Recognition of ribosomal protein bS6 by a nanobody

The nanobody covered a sheet of strands and its adjoining loops on small ribosomal subunit protein bS6, a surface where methionines and other nonpolar side chains lay among lysines and an arginine. All structures and effects on binding described here came from computation, not from measurement.

Target sequence: MTKYEIMFILSTHLTDEEKKESVAKVEDILAKAGAQEISTEIMGERKLAYPIKKKENGYYVLTNFVIDGTKLIDVETKLNITESLLKYMIVKNEK

Starting nanobody, numbered sequentially along its chain: EVQLVESGGGLVQAGGSLRLSCVASGIDIEDNFMAWYRQPPGNERDWVATILGDMTMIADSVKGRFTVSRDNAKNTLYLQMNSLEPEDTATYYCWDDEDNIWGQGTLVTVSS

Predicted starting complex, target first:
């Protein structure tokens, strides 16, 4: 089990409820893949320097989790079809 | 053609500071996830820091000691390394997410 972080960006056109649902969806994807110690920090709305999917702003969320690294491909597969995500990046953080 | 060129590495005593630079050409660093990784001798590359826009992420092992920044006018990414420890000895690489391009690396050696 190794510690990872995911930073993901949501459309600011989403309602507050839709943002909450999108965060919950990401957490559910992680949990269903066996992730533990899931902890989410809202970083907030920030201006994008370059339009992602024709958006000028993004809503940034950071989630820490611990998972068996062999399960990451399953997580990424489900994240890639999650329409509310403009972009995400998963990094391995400390052993 | 996208190119990333790191510089600023060298020999430094424990407790010291270094500032690494990564000059990019062929891309605008403002628009991409840019990151620093490091490869300690005989080990795999480890993530150090990421920047996109005004948003930064720093690895727990260096949080509070390292900061990442950029100068868009110079198209240059920086890594400020303070309170260096021998365990920070590694080749440091700049990375661009969009093209998955690495620089050639700059060696940092921290002596006790």
């Amino acid at each position: 089990m190794t510690k990872y972080e995911i930073m993901f960006i949501l459309s600011t056109h989403l309602t507050d409820e839709e943002k909450k649902e999108s965060v919950a969806k990401v957490e559910d994807i992680l949990a269903k893949a066996g992730a533990q110690e899931i902890s989410t920090e809202i970083m907030g709305e920030r201006k994008l320097a370059y339009p992602i999917k024709k958006k000028e702003n993004g809503y940034y969320v950071l989630t820490n989790f611990v998972i068996d690294g062999t399960k990451l491909i399953d997580v990424e597969t489900k994240l890639n079809i999650t329409e509310s995500l403009l972009k995400y990046m998963i990094v391995k953080n400390e052993k | 053609e996208v190119q990333l060129v790191e510089s600023g590495g060298g020999l430094v005593q424990a407790g010291g500071s270094l500032r690494l630079s990564c000059v990019a050409s062929g891309i605008d660093i403002e628009d991409n996830f840019m990151a620093w990784y490091r490869q300690p001798p005989g080990n795999e590359r480890d993530w150090v820091a990421t920047i996109l826009g005004d948003m930064t992420m720093i690895a727990d092992s260096v949080k509070g000691r390292f900061t990442v920044s950029r100068d868009n006018a110079k198209n240059t990414l920086y890594l400020q390394m303070n309170s260096l420890e021998p365990e920070d000895t590694a080749t440091y690489y700049c990375w661009d997410d969009e093209d998955n391009i690495w620089g050639q690396g700059t060696l940092v050696t921290v002596s006790s």

Initially, binder Phe33, Thr50, Met55, Met57 and Trp95 covered the area around target Met7 and Met89. Binder Asp54, Asp60 and Asp97 formed salt bridges with target Arg46, Lys3 and Lys87, respectively. Each trial was compared with the best design so far, called the working design.

The first trial, Met55→Ile + Glu98→Asp, left predicted affinity about the same. In CDR2, isoleucine preserved the packing against target Met7, Met43, Arg46 and Tyr60. In CDR3, Asp98 newly engaged target Tyr50 and Lys87, without evident benefit, and neither change was kept.

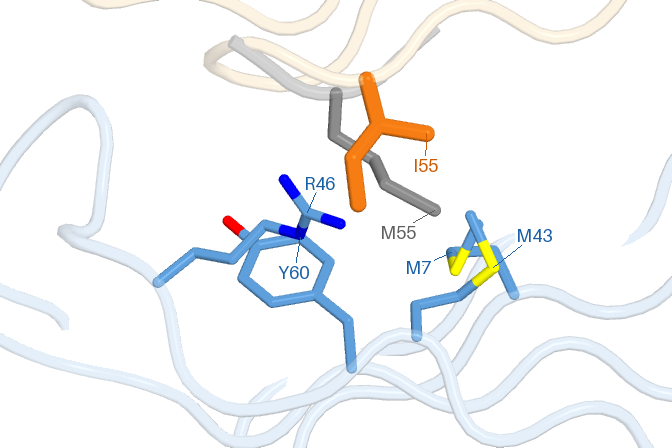
Met55→Ile beside target Met7, Met43, Arg46 and Tyr60, with the old side chain gray, the new one orange and target residues blue. These views use one predicted model apiece and draw its polar contacts as dashes; a bond that most other predictions lack is treated as absent in the text.

Asn32→Asp + Leu52→Val was predicted to be tolerated, but was not adopted. The new CDR1 aspartate only grazed target Lys87, while valine rested against target Tyr60 as leucine had.

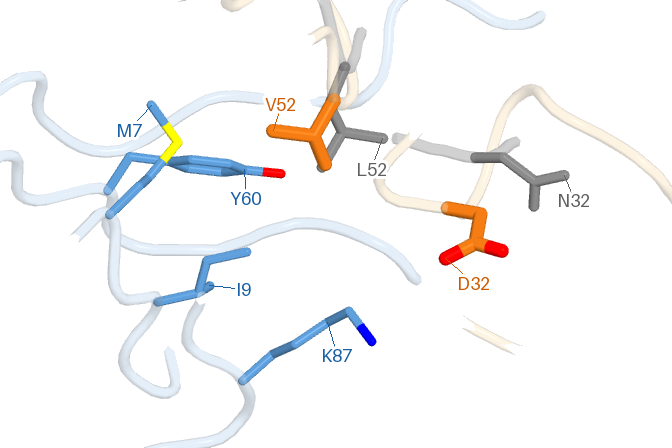
Asn32→Asp + Leu52→Val with target Met7, Ile9, Tyr60 and Lys87.

Asp31→Leu made little difference to predicted binding, and the starting design stood. This CDR1 aspartate had merely brushed target Ala49 and Tyr50, and leucine found no lasting partner.

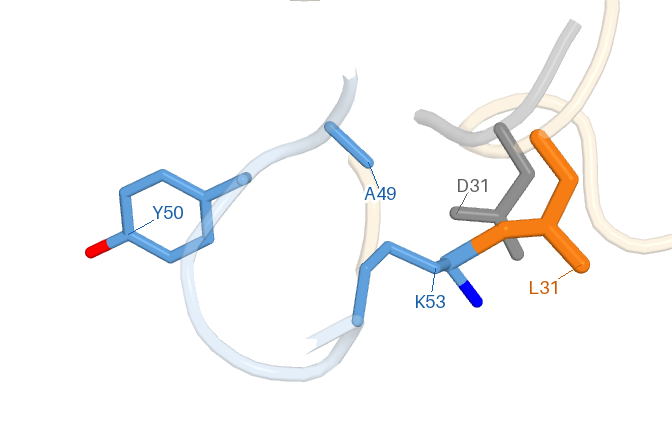
Asp31→Leu with target Ala49, Tyr50 and Lys53.

With Leu52→Val + Met55→Ile, the nanobody was predicted to bind more tightly and became the working design. Val52 still met target Tyr60, and Ile55 retained methionine's partners, so the contacts did not explain the gain. Beta-branched side chains have less freedom to lose on binding, which may have helped, although neither change had brought a gain in its earlier pairing.

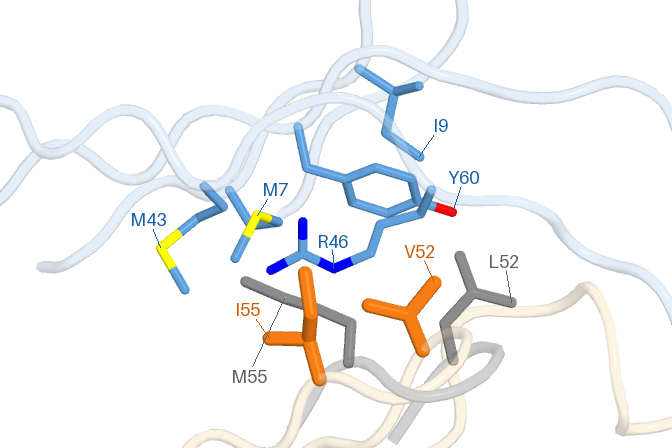
Leu52→Val + Met55→Ile with target Met7, Met43, Arg46 and Tyr60.

Gly53→Gln was predicted to boost binding greatly and was carried forward. Where glycine had offered no stable contact, glutamine lay against target Arg46 and Tyr60 and hydrogen-bonded to the backbone of target Lys47. Its length and amide tip apparently let CDR2 reach unused surface. Binder Asp31 also gained a hydrogen bond to the backbone of target Ala49.

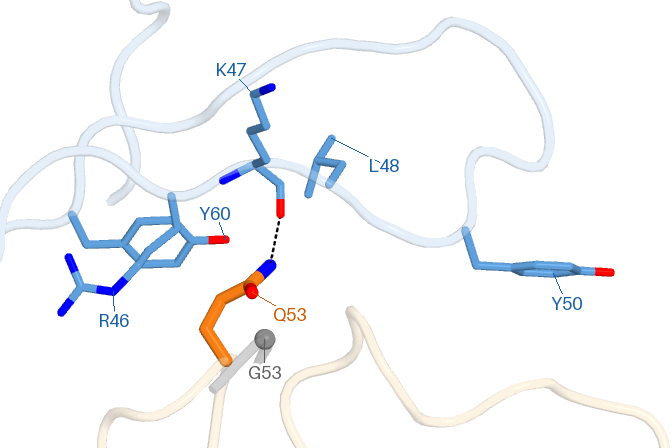
Gly53→Gln with target Arg46, Lys47 and Tyr60.

After Asp28→Ser + Asp54→Asn, predicted affinity fell, and the pair was dropped. Position 28 in CDR1 lost its packing against target Tyr50, and the salt bridge from position 54 to target Arg46 became a hydrogen bond. Removing the charge opposite arginine was a plausible cause, though it was not tested alone.

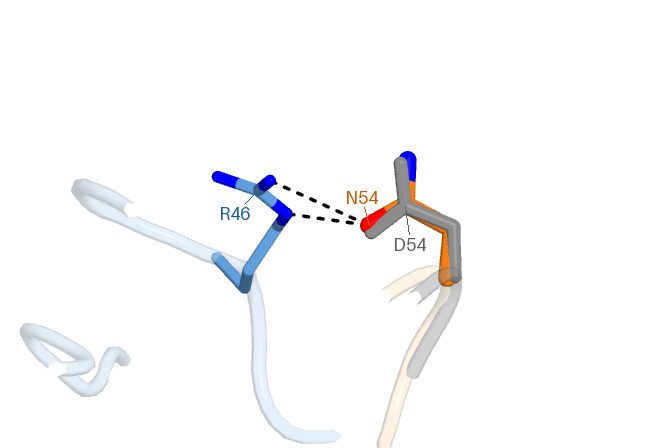
Asp54→Asn with target Arg46.

Asp28→Thr + Ala35→Gly was predicted to be neutral and left the working design in place. Position 28 again let go of target Tyr50, and glycine gave up a marginal contact with target Met89, which binder Met57 now touched. Asp28 thus seemed dispensable, pointing to Asp54 in the preceding loss.

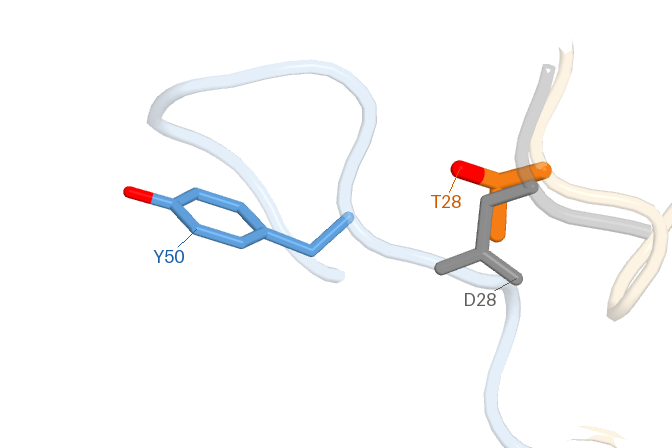
Asp28→Thr with target Tyr50.

The Asp31→Ile + Thr50→Trp variant was predicted to bind far more weakly and was discarded. Isoleucine could not reproduce aspartate's hydrogen bonds to the backbone of target Ala49 and Tyr50. Tryptophan spread from target Met89 onto Met7 and Val91, while binder Met57 lost target Glu5 and Met7, and binder Gln53 lost its packing against Tyr60. Crowding, missing hydrogen bonds or both may have been responsible.

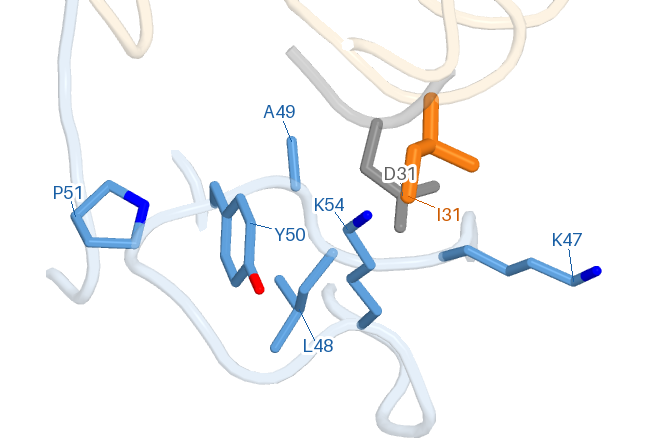
Asp31→Ile with target Lys47, Leu48, Ala49 and Tyr50.

Ile55→Val + Trp95→Ile was predicted to be severely damaging and was not retained. The shorter valine kept target Arg46 but lost Met7, Met43 and Tyr60, and position 95 in CDR3 no longer reached target Met89. The salt bridge from binder Asp97 to target Lys87 also disappeared. Shrinking both side chains probably left the nonpolar patch poorly covered.

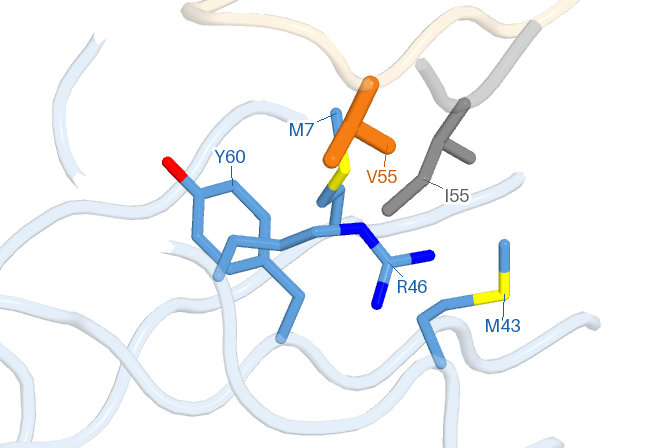
Ile55→Val with target Met7, Met43, Arg46 and Tyr60.

With Asp31→Glu + Phe33→Asp, predicted affinity fell steeply, and the working design stood. Glu31 lost the hydrogen bonds to the target backbone. Asp33 gained a salt bridge to target Lys87 and a hydrogen bond to Tyr50, but surrendered the ring's contacts with Met7 and Ile9, and binder Asp54 lost its bridge to Arg46. A carboxylate was probably ill suited to so nonpolar a site.

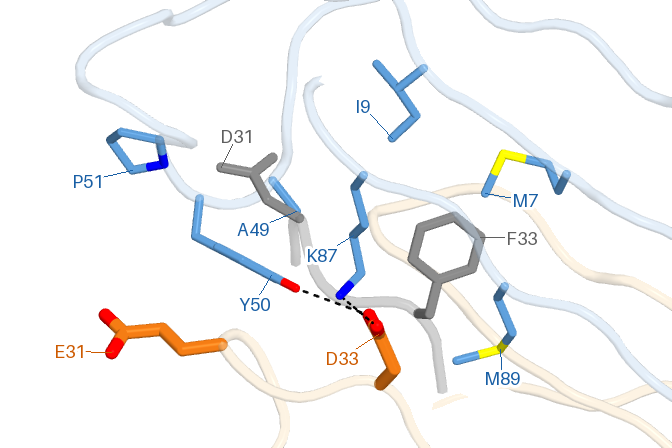
Asp31→Glu + Phe33→Asp with target Met7, Ile9, Tyr50, Lys87 and Met89.

Asp31→Asn + Phe33→Tyr was predicted to diminish binding sharply and was set aside. Asparagine only skimmed target Ala49, and tyrosine held target Met7 and Met89 but not Ile9 or Lys87. Both changes were chemically modest, suggesting a close fit in CDR1 whose loss new CDR3 contacts could not offset.

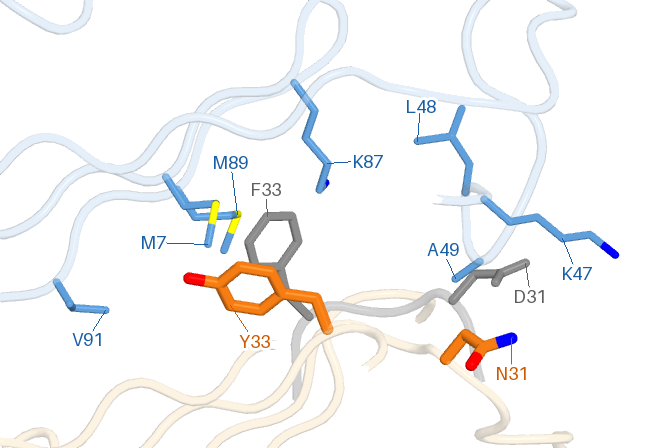
Asp31→Asn + Phe33→Tyr with target Met7, Ala49, Lys87 and Met89.

Phe33→Tyr + Asp54→Glu made the nanobody much less likely to bind, by the model, and was rejected. The complex could not be modelled reliably, so contacts offered no explanation. Either the added hydroxyl or the longer acid could have contributed.

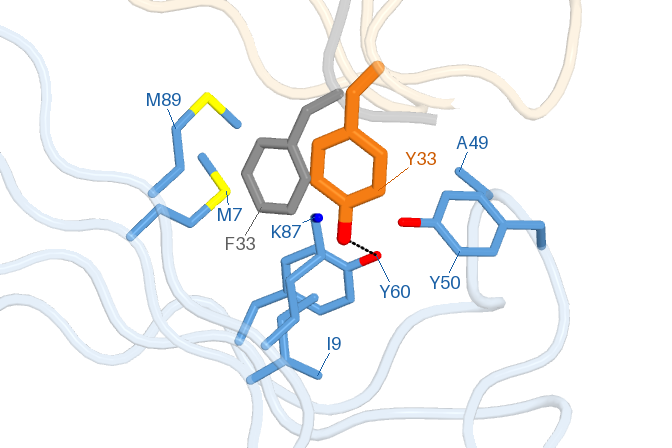
Phe33→Tyr with target Met7, Ile9, Lys87 and Met89.

Ala35→Val + Asp97→Trp lowered predicted affinity and was not kept. Valine, like alanine, scarcely reached target Met89. Tryptophan replaced the salt bridge to target Lys87 with packing across Lys87, Tyr88 and Met89, while binder Phe33 lost Lys87 and binder Trp95 lost Met89. The large ring may have gained its contacts at its neighbours' expense.

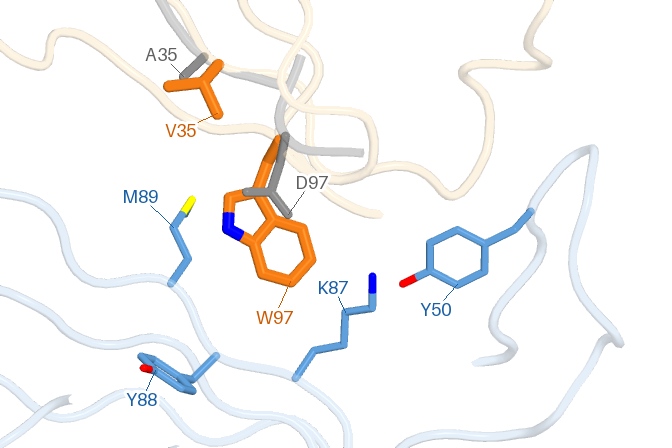
Ala35→Val + Asp97→Trp with target Lys87, Tyr88 and Met89.

For Asp54→His + Ile55→Gln, predicted binding was far weaker, and the pair went no further. No dependable structure emerged. The changes removed the acid facing target Arg46 and put a polar amide where isoleucine had met target Met7 and Met43, either of which could have been costly.

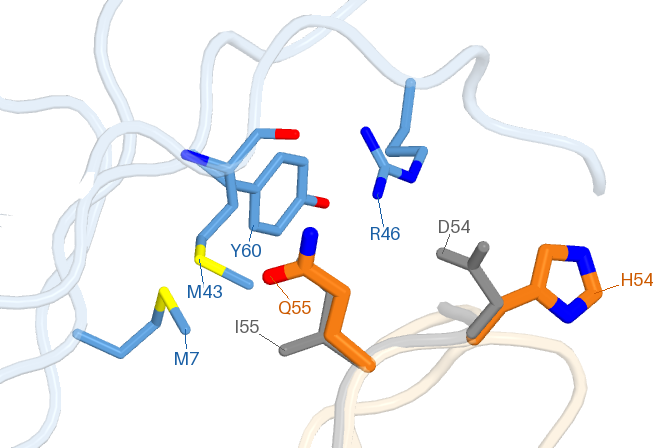
Asp54→His + Ile55→Gln laid onto the earlier design's pose, with target Met7, Met43, Arg46 and Tyr60.

Asp97→Asn + Glu98→Asp was predicted to be advantageous and entered the working design. Both CDR3 acids had been paired with target Lys87. Now Asp98 held that salt bridge and lay against the lysine, while Asn97 hydrogen-bonded to the backbone of target Tyr88 and touched Met89. One acid apparently sufficed, freeing its neighbour for another role. Elsewhere, binder Phe33 gained target Tyr88, and binder Asp60 no longer sat near the like charge of target Glu5.

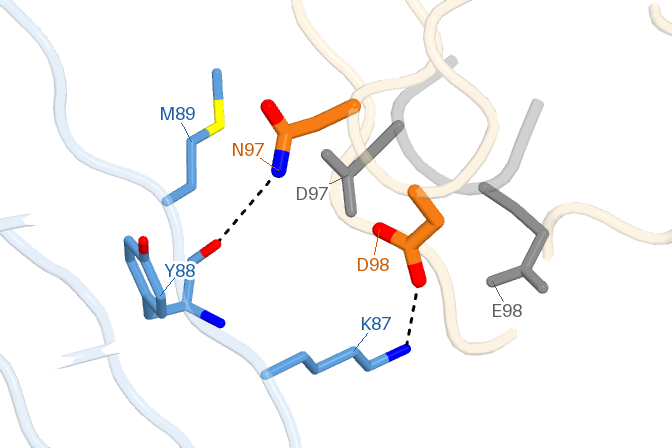
Asp97→Asn + Glu98→Asp with target Lys87, Tyr88 and Met89.

Val52→Leu + Ile55→Val brought a large fall in predicted affinity and was discarded. Leucine reached target Ile9 as well as Tyr60, but valine lost target Met43. Binder Gln53 also lost its packing against target Arg46 and a hydrogen bond to Tyr60, suggesting that CDR2 had been unsettled.

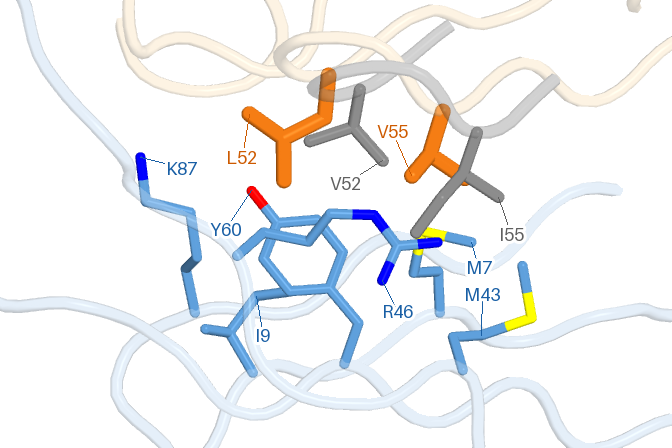
Val52→Leu + Ile55→Val with target Ile9, Met43, Arg46 and Tyr60.

With Val52→Leu alone, the nanobody was predicted to bind much more weakly, so valine stayed. Leucine again reached target Ile9, and binder Phe33 lost that contact. The longer side chain may have competed with the ring in this setting. In the starting design, leucine had met only Tyr60, so its cost probably depended on its surroundings.

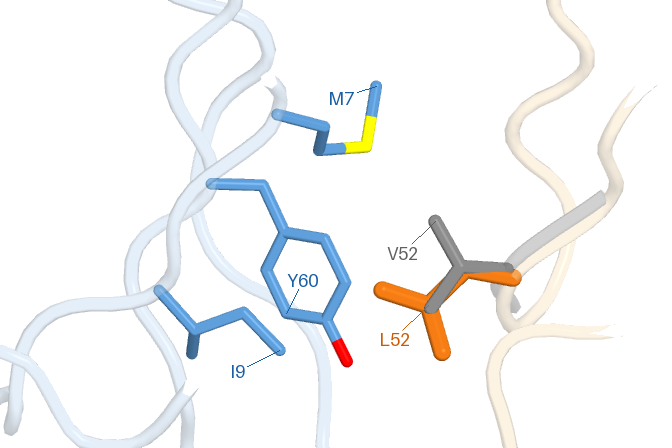
Val52→Leu with target Met7, Ile9 and Tyr60.

The best design overall carried Leu52→Val + Gly53→Gln + Met55→Ile + Asp97→Asn + Glu98→Asp. It was predicted to bind far more tightly than the starting nanobody, and its interface was modelled with confidence.

Final sequence: EVQLVESGGGLVQAGGSLRLSCVASGIDIEDNFMAWYRQPPGNERDWVATIVQDITMIADSVKGRFTVSRDNAKNTLYLQMNSLEPEDTATYYCWDNDDNIWGQGTLVTVSS

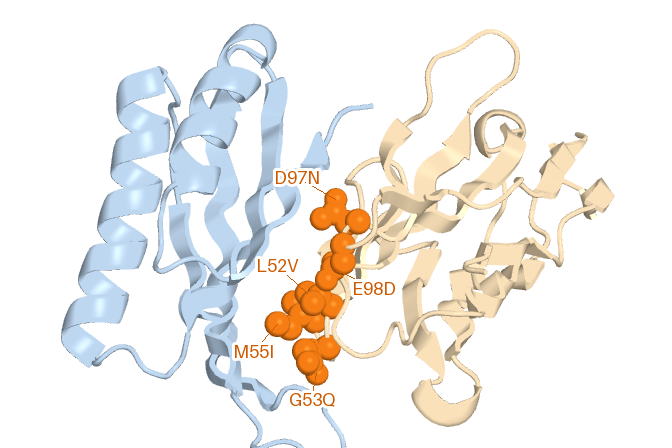
The final complex, with the target pale blue, the binder pale orange and side chains that differ from the start as orange spheres.

The predictions favored closely fitted nonpolar cover for target Met7, Ile9, Met43, Tyr60 and Met89, supplied by binder Phe33, a compact Val52, Ile55 and a small Thr50. Around this core, they favored glutamine at 53 reaching target Arg46 and Tyr60, aspartates at 54 and 98 facing target Arg46 and Lys87, and binder Asp31 and Asn97 hydrogen-bonding to the target backbone. Framework Trp47 and Asp60 also made contacts but were never varied.

The predictions disfavored leucine at 52 in the refined interface. On the less certain evidence of paired changes, they also disfavored tryptophan at 50 or 97, smaller or polar residues at 55, and replacing Phe33, Asp54 or, once it had engaged the backbone, Asp31. Added contacts were favored chiefly when they left the neighbouring ones intact.